Q: The target is a bacterial AlpA family transcriptional regulator, with this sequence: MNSEPWVTAEDVAQHLGVAKDTVYRWRERKALPAHRVGRLWKFQLSEVDDWVRSGGADEESTGPDKKEFSRR

The starting binder is a nanobody: QVQLVETGGGLVQAGGSLRLSCAASGNIYKILIMGWYRQAPGKQRELVAAIMHGGRPKYADSVQGRFTISRDNAKNAVYLQMNSLTPEDTAVYFCNAILLDPDDPLEMLRYWGQGTQVTVSS

Computed backbone of the complex, before any changes:
């Protein structure tokens, strides 16, 4: 919309319907987009949504991996 | 293990409306996003609209203001109300869902429906 407020990990968790710990683990292991503000991680929901929509294990190739370029 | 079933496609005259529905069934733990993509012959599949678990929608610029996506989390269903249709909206519309893997909840799985044809005649 017009502005993108910075939100907390708790806000992201409620937004996605997951535990807050899942949000932190995605930040650490899956590069969930986040920004450090002081001692806290802050998020923009548009970046989170785009990450979810485009990322993760892609079931599009339900059996085979999607890592074809890494072999060549 | 998860199936997406689309309904509501068909033939409609320009300026008309259609409502698409999609329901997910099977071994469902948590659906993060449901949405609709479309593909016209000879073109790449493109996002039409998506809606997050919490209800936040996203629309392609070409459908903003004409289409409305909504979601029923209790039924694992997503709906697309398509108004003011034009021949450029003609495509196969695919339901899409991104879920958490119940066996590895840090991993996301993406499922697709088989598609439903929408044809807008002038």
């Amino acid at each position: 919309m017009n502005s993108e407020p910075w939100v907390t990990a708790e806000d992201v968790a409620q937004h996605l319907g997951v535990a807050k710990d899942t949000v932190y683990r995605w930040r650490e292991r899956k590069a969930l987009p986040a920004h450090r503000v002081g001692r806290l991680w802050k998020f923009q929901l548009s970046e989170v949504d785009d990450w979810v929509r485009s990322g993760g294990a892609d079931e599009e190739s339900t059996g085979p991996d999607k890592k074809e370029f890494s072999r060549r | 293990q998860v199936q997406l079933v689309e309904t509501g496609g068909g033939l409609v005259q320009a300026g008309g409306s259609l409502r698409l529905s999609c329901a997910a069934s099977g071994n469902i733990y948590k659906i993060l996003i449901m949405g609709w993509y479309r593909q016209a012959p000879g073109k790449q599949r493109e996002l039409v609209a998506a809606i997050m678990h919490g209800g936040r929608p996203k629309y392609a610029d070409s459908v903003q203001g004409r289409f409305t996506i909504s979601r029923d989390n209790a039924k694992n269903a997503v709906y697309l109300q398509m108004n003011s249709l034009t021949p450029e909206d003609t495509a196969v519309y695919f339901c899409n869902a991104i879920l958490l893997d119940p066996d590895d909840p840090l991993e996301m799985l993406r499922y697709w429906g088989q598609g439903t044809q929408v044809t807008v005649s002038s």

How does it sit on the target?

A: Every structure and binding outcome here is a prediction, with nothing made or measured in a laboratory. Residues are numbered sequentially along each chain, without an antibody scheme.

All three binding loops take part. CDR1 reaches target Gly17, Val52 and Arg53, while CDR2 lies against target His15 through Gly17 and the helix carrying Asp49. CDR3 covers the target helix around Trp26 and also meets Val52 and Arg53. This design is the first baseline, and any variant that outranks the baseline replaces it.

Q: The first trial changes binder Lys30 to Phe and Tyr111 to Asn. What happens?

A: The design ranks lower. In CDR1, Phe30 still rests on target Gly17 but lacks the lysine's hydrogen bond to that backbone. Binder His53 also leaves target Leu16 and Gly17, and binder Gly54 loses its backbone hydrogen bond with target His15. Position 111 in CDR3 has no lasting contact either way, though its share of the loss cannot be separated.

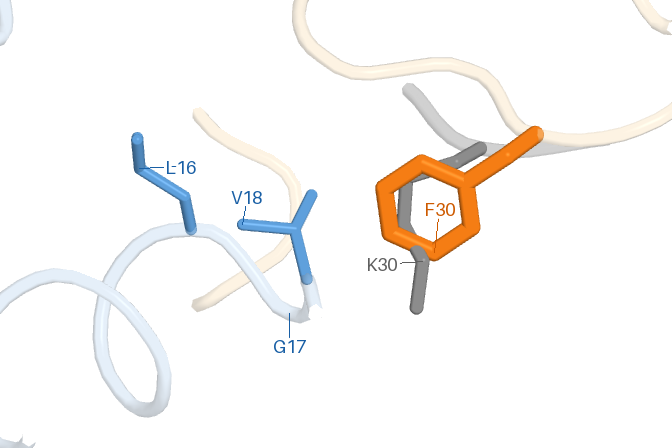
Lys30 to Phe near target Leu16, Gly17 and Val18, with the old side chain gray, the new one orange and target residues blue. These views use one predicted model apiece and draw its polar contacts as dashes; the discussion ignores those that don't recur across predictions.

Q: What about Leu100 to Ala, in the binder's CDR3?

A: Computed binding goes down sharply. Leu100 lies against target Trp26, and with alanine the binder has no reliable predicted placement. A methyl group is probably too small to cover that aromatic ring.

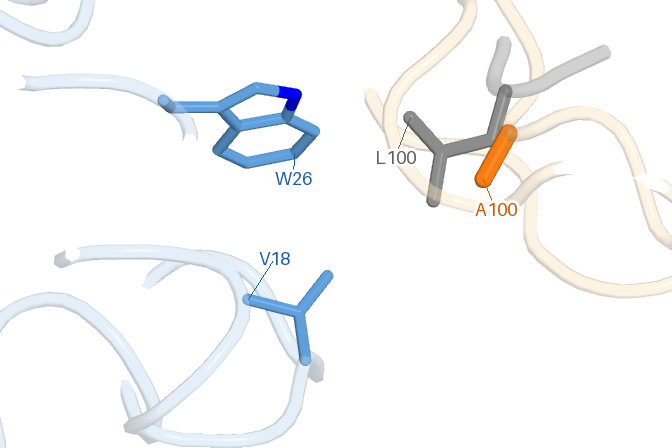
Leu100 to Ala, beside target Val18 and Trp26.

Q: And binder Arg56 to Leu together with Pro105 to Asp?

A: That pair ranks lower. Arg56 in CDR2 forms salt bridges with target Glu4 and Asp49 and touches His15, Leu45 and Ser46; leucine keeps only His15. In CDR3, Asp105 trades proline's faint contact with target Trp26 for a salt bridge to Arg25. The binder shifts, and its Lys58 pairs with target Asp50, but the gains apparently do not cover the losses.

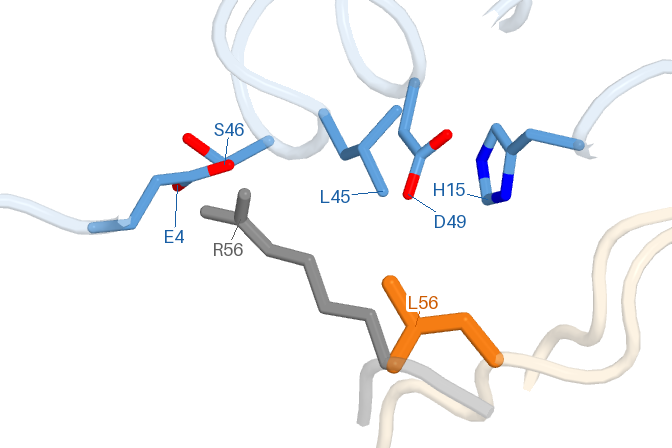
Arg56 to Leu, among target Glu4, His15, Leu45, Ser46 and Asp49.

Q: How does the binder fare with Leu100 to Gly and Tyr111 to Met?

A: It ranks far lower, and its position on the target becomes uncertain. Glycine removes the side chain that meets target Trp26, whereas Tyr111 has no stable contact to lose. The earlier alanine result points to position 100, although this trial does not isolate it.

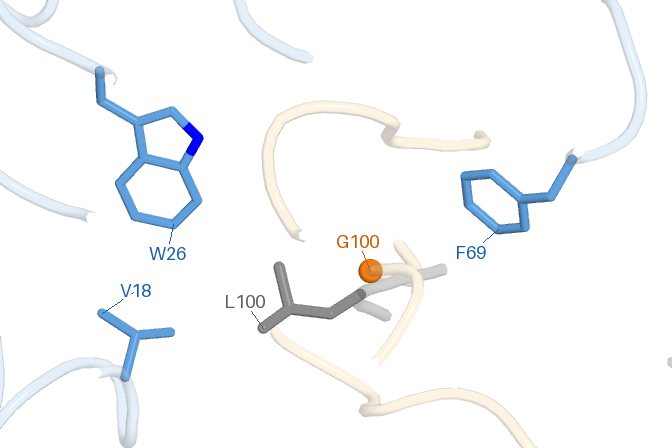
Leu100 to Gly, with target Val18, Trp26 and Phe69.

Q: What does Ile33 to Leu do in the binder's CDR1?

A: Computed binding goes up, and Leu33 enters the baseline. Both side chains press against target Val52 and Arg53, so the contacts do not explain the gain. Leucine's different branching may fit more comfortably.

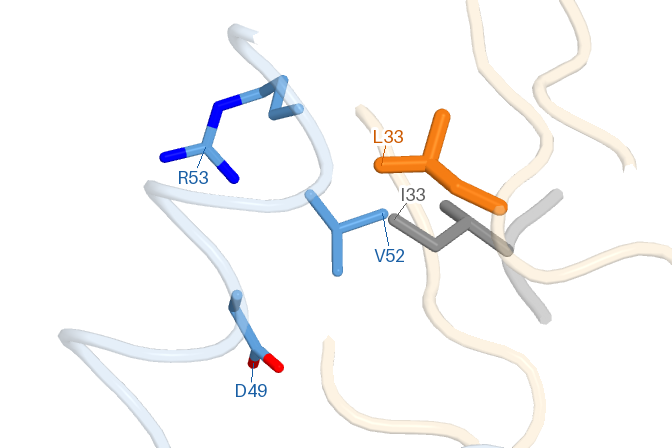
Ile33 to Leu, near target Asp49, Val52 and Arg53.

Q: On that baseline, what follows from binder Arg56 to Ala?

A: The variant ranks lower. Alanine makes no sustained contact, giving up the salt bridges to target Glu4 and Asp49 and the packing against His15, Leu45 and Ser46. As a lone mutation, it suggests that arginine's reach, charge or both matter here.

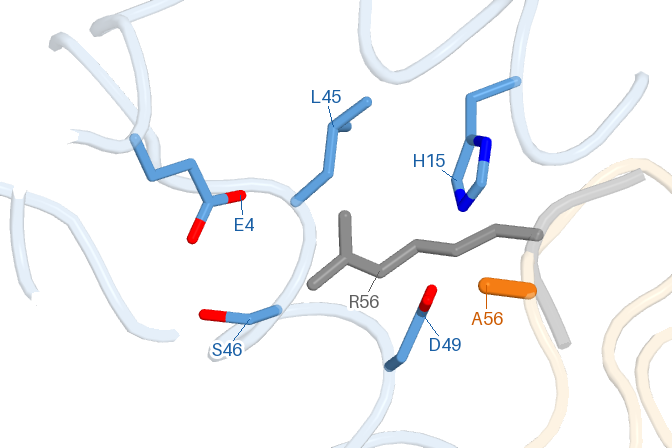
Arg56 to Ala, with target Glu4, His15, Leu45, Ser46 and Asp49.

Q: Suppose the binder's CDR3 takes Leu106 to Val and Leu109 to Phe?

A: Computed binding goes down. Leu106 spans target Thr22, Arg25, Trp26 and Arg29; the shorter valine reaches only Arg25 and Trp26, keeping the backbone hydrogen bond to Trp26. Phe109 adds a contact with target Phe69 that leucine lacks, while binder Met108 loses target Val52. Reduced coverage of the helices is a plausible cause, but either mutation could contribute.

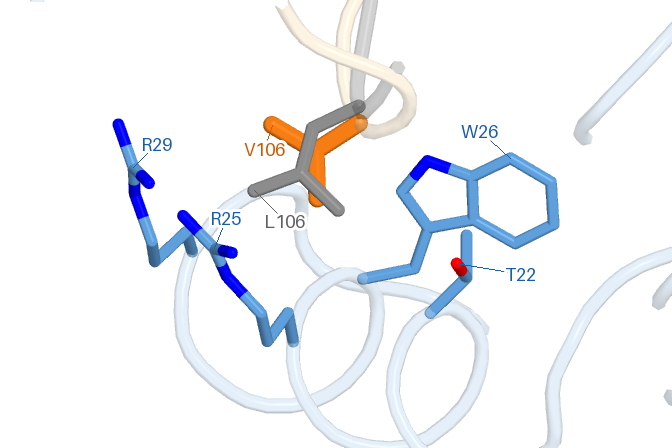
Leu106 to Val, alongside target Thr22, Arg25, Trp26 and Arg29.

Q: What comes of His53 to Tyr with Lys58 to Tyr, in the binder's CDR2?

A: This design ranks higher, and both tyrosines are carried forward. Tyr53 lies on target Leu16 and Gly17, as histidine does. Tyr58 keeps the contact with target Arg53 while removing a positive charge beside that positive side chain. Relief of repulsion could explain the gain, though neither mutation can be credited alone.

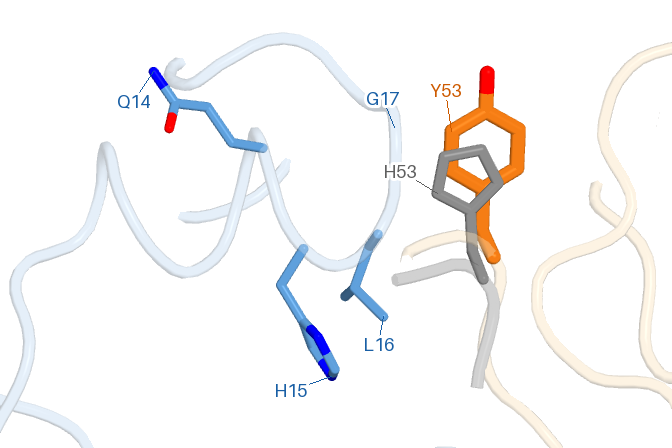
His53 to Tyr, next to target Gln14, His15, Leu16 and Gly17.

Q: The next trial combines binder Arg56 to Tyr and Tyr111 to Pro. Where does it rank?

A: Far lower than the baseline. Tyr56 only grazes target Asp49, losing arginine's salt bridge there and its packing with His15 and Leu45. Pro111 drops a marginal contact with target Glu68. Binder Tyr58 gains packing and a hydrogen bond with target Asp49, evidently without making up the difference. Both the lost charge and proline's backbone restriction may be involved.

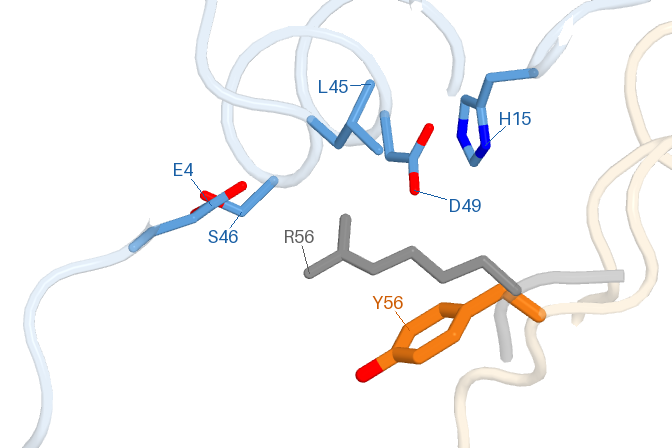
Arg56 to Tyr, amid target Glu4, His15, Leu45, Ser46 and Asp49.

Q: And binder Tyr53 to Met plus Leu100 to Val?

A: Together they bring computed binding down. Met53 does not hold tyrosine's contacts with target Leu16 and Gly17. Nearby, binder Met52 and Arg56 both lose target His15, and Arg56 also loses target Leu45. Val100 still meets target Trp26, so the visible losses are in CDR2, although the smaller valine may cost something too.

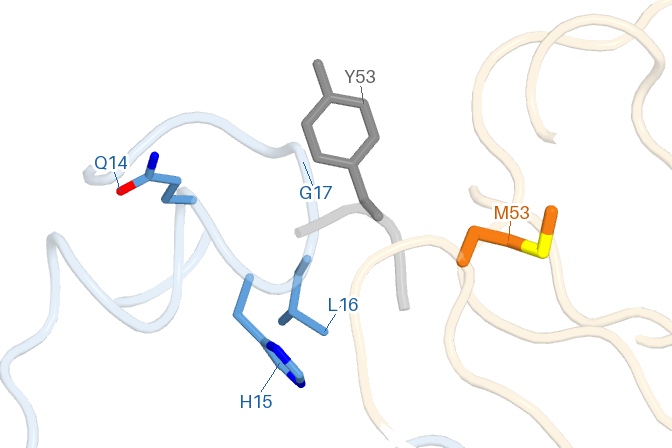
Tyr53 to Met, by target Gln14, His15, Leu16 and Gly17.

Q: What is the effect of binder Leu33 to Glu?

A: The design ranks higher and becomes the baseline. Glutamate gives up leucine's contact with target Val52 but stays against Arg53 and adds a salt bridge to it. Pairing with that positive charge appears to be worth more here than the nonpolar contact.

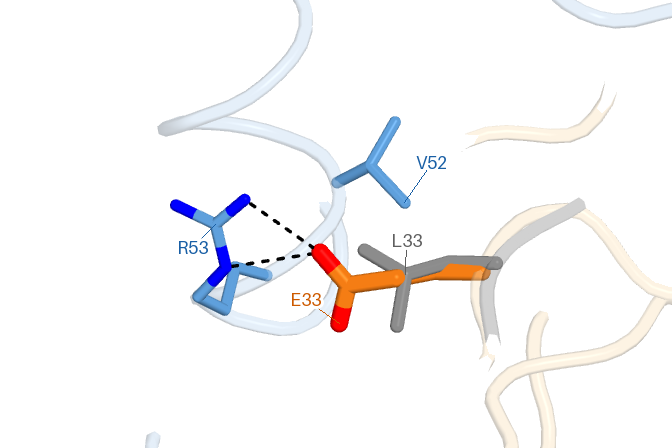
Leu33 to Glu, with target Val52 and Arg53.

Q: What about Ile98 to Glu in the binder's CDR3?

A: Computed binding goes down steeply, and no dependable arrangement of the complex emerges. Ile98 packs against target Val52 and Arg53, as Leu33 does in the previous baseline. Sharing neighbors does not make positions equivalent: this one may be more enclosed, so a carboxylate would shed water without finding a well-placed partner.

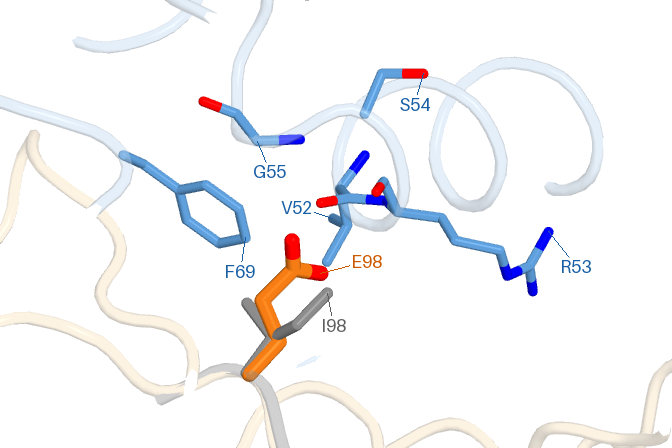
Ile98 to Glu, overlaid on the earlier design's pose, near target Val52, Arg53, Ser54 and Gly55.

Q: How does binder Leu109 to Arg compare?

A: It ranks about level, so the baseline stays. Leucine just brushes target Glu68, while arginine forms a salt bridge with target Glu59 as the binder shifts. An exposed charge pair may offer little over contact with water.

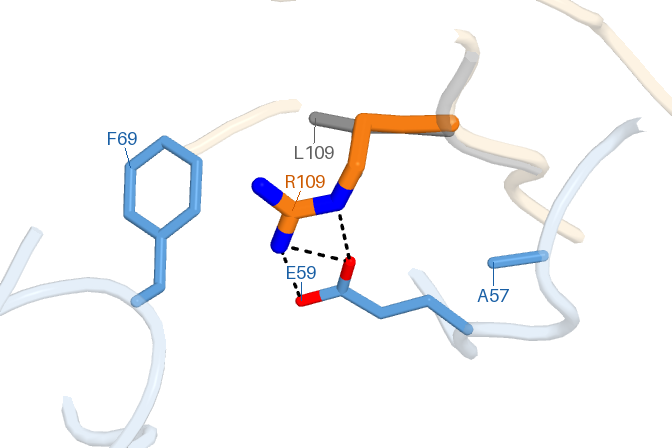
Leu109 to Arg, with the old binder overlaid on the new pose, near target Ala57, Glu59 and Phe69.

Q: And Glu107 to Gln, in the same binder loop?

A: Computed binding is essentially unchanged, and Glu107 is kept. Its salt bridge with the target's Lys30 becomes a hydrogen bond, with some repositioning of the binder. A neutral polar partner seems to serve that lysine about equally well.

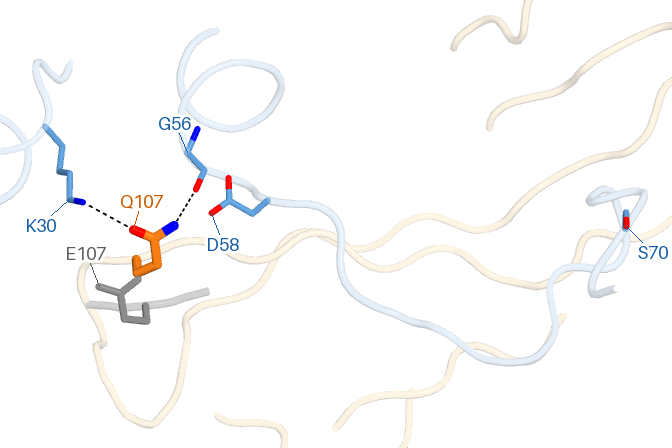
Glu107 to Gln, with target Lys30, Gly56, Asp58 and Ser70.

Q: What happens with binder Leu109 to Gly?

A: The ranking hardly moves, and the baseline stands. A glancing contact with target Glu68 gives way to an equally light one with Phe69, suggesting that this side chain contributes little.

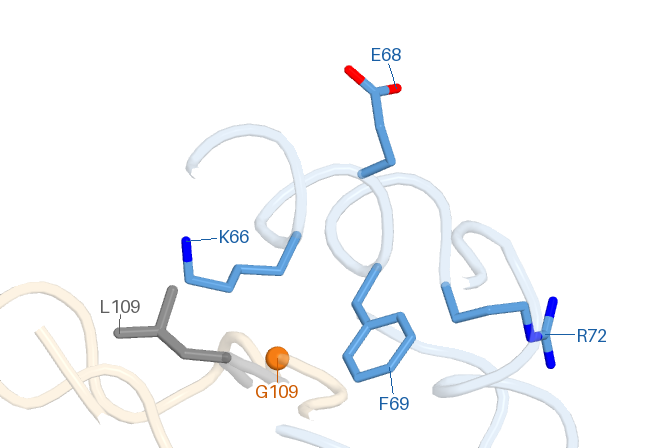
Leu109 to Gly, near target Lys66, Glu68, Phe69 and Arg72.

Q: Where does binder Glu107 to Pro leave the design?

A: It ranks lower. Proline loses the link to target Lys30, and neighboring binder Leu106 loses its backbone hydrogen bond to target Trp26. Since glutamine is tolerated, the likely cause is the absence of any polar partner or a distorted loop, more than the missing charge.

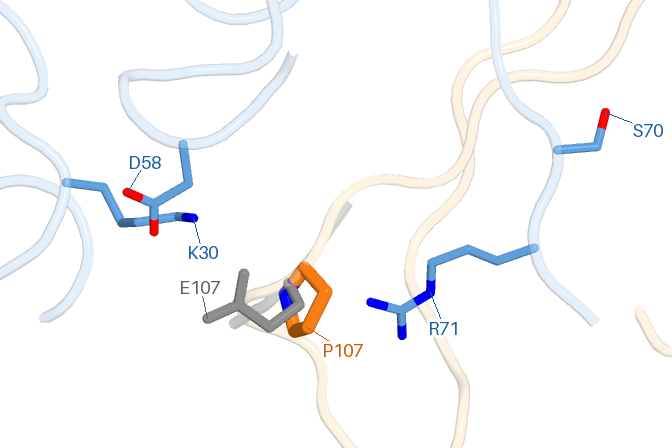
Glu107 to Pro, with target Lys30, Asp58, Ser70 and Arg71.

Q: What about binder Leu32 to Arg combined with Arg110 to Lys?

A: Computed binding goes down a long way, with no trustworthy placement of the binder. In the baseline, Leu32 in CDR1 touches target Trp26 and Val52, and Arg110 in CDR3 hydrogen-bonds to the backbone of target Arg53. Arg32 would bring charge into a nonpolar patch, and Lys110 might not preserve that bond; the two effects cannot be told apart.

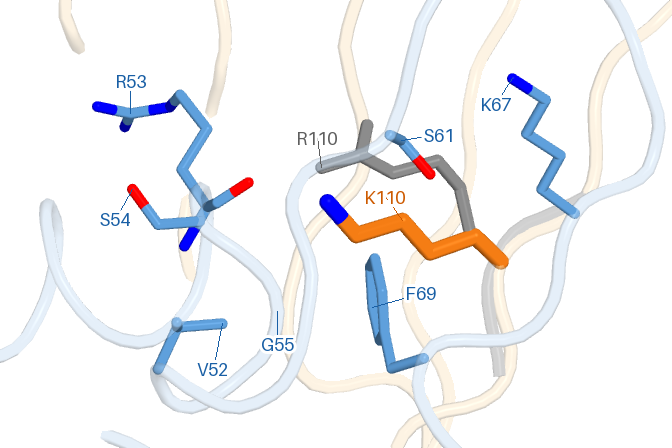
Arg110 to Lys, overlaid on the earlier design's pose, near target Val52, Arg53, Ser54 and Gly55.

Q: Which design is best overall?

A: The one carrying Ile33 to Glu, reached by way of leucine, along with His53 to Tyr and Lys58 to Tyr. It ranks far higher than the start, and its interface is predicted with confidence.

Its sequence is: QVQLVETGGGLVQAGGSLRLSCAASGNIYKILEMGWYRQAPGKQRELVAAIMYGGRPYYADSVQGRFTISRDNAKNAVYLQMNSLTPEDTAVYFCNAILLDPDDPLEMLRYWGQGTQVTVSS

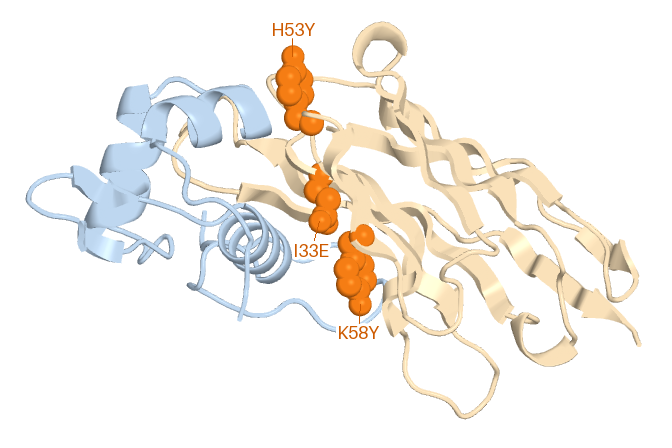
The final complex, with the target pale blue, the binder pale orange and the changed side chains Glu33, Tyr53 and Tyr58 as orange spheres.

Q: So what does this target want from a binder?

A: The predictions favor nonpolar side chains over target Trp26 and Val52 and their surroundings, supplied by binder Leu32, Ile98, Leu100, Leu106 and Met108. Around these, they favor matched charges: binder Glu33 for target Arg53, and binder Arg56 for target Asp49. Binder Tyr53 and Tyr58 are favored as a pair, the former on target Leu16 and Gly17 and the latter offering target Arg53 an uncharged neighbor. Binder position 107 can meet target Lys30 with glutamate or glutamine, while position 109 tolerates both arginine and glycine.

On the binder, the predictions argue against cutting Leu100 back to alanine, putting glutamate at 98, giving up Arg56 or placing proline at 107. Less certainly, because the evidence comes from paired mutations, they also discourage shortening Leu106, introducing charge at 32 and disturbing the hydrogen bonds to the target backbone at His15 and Gly17.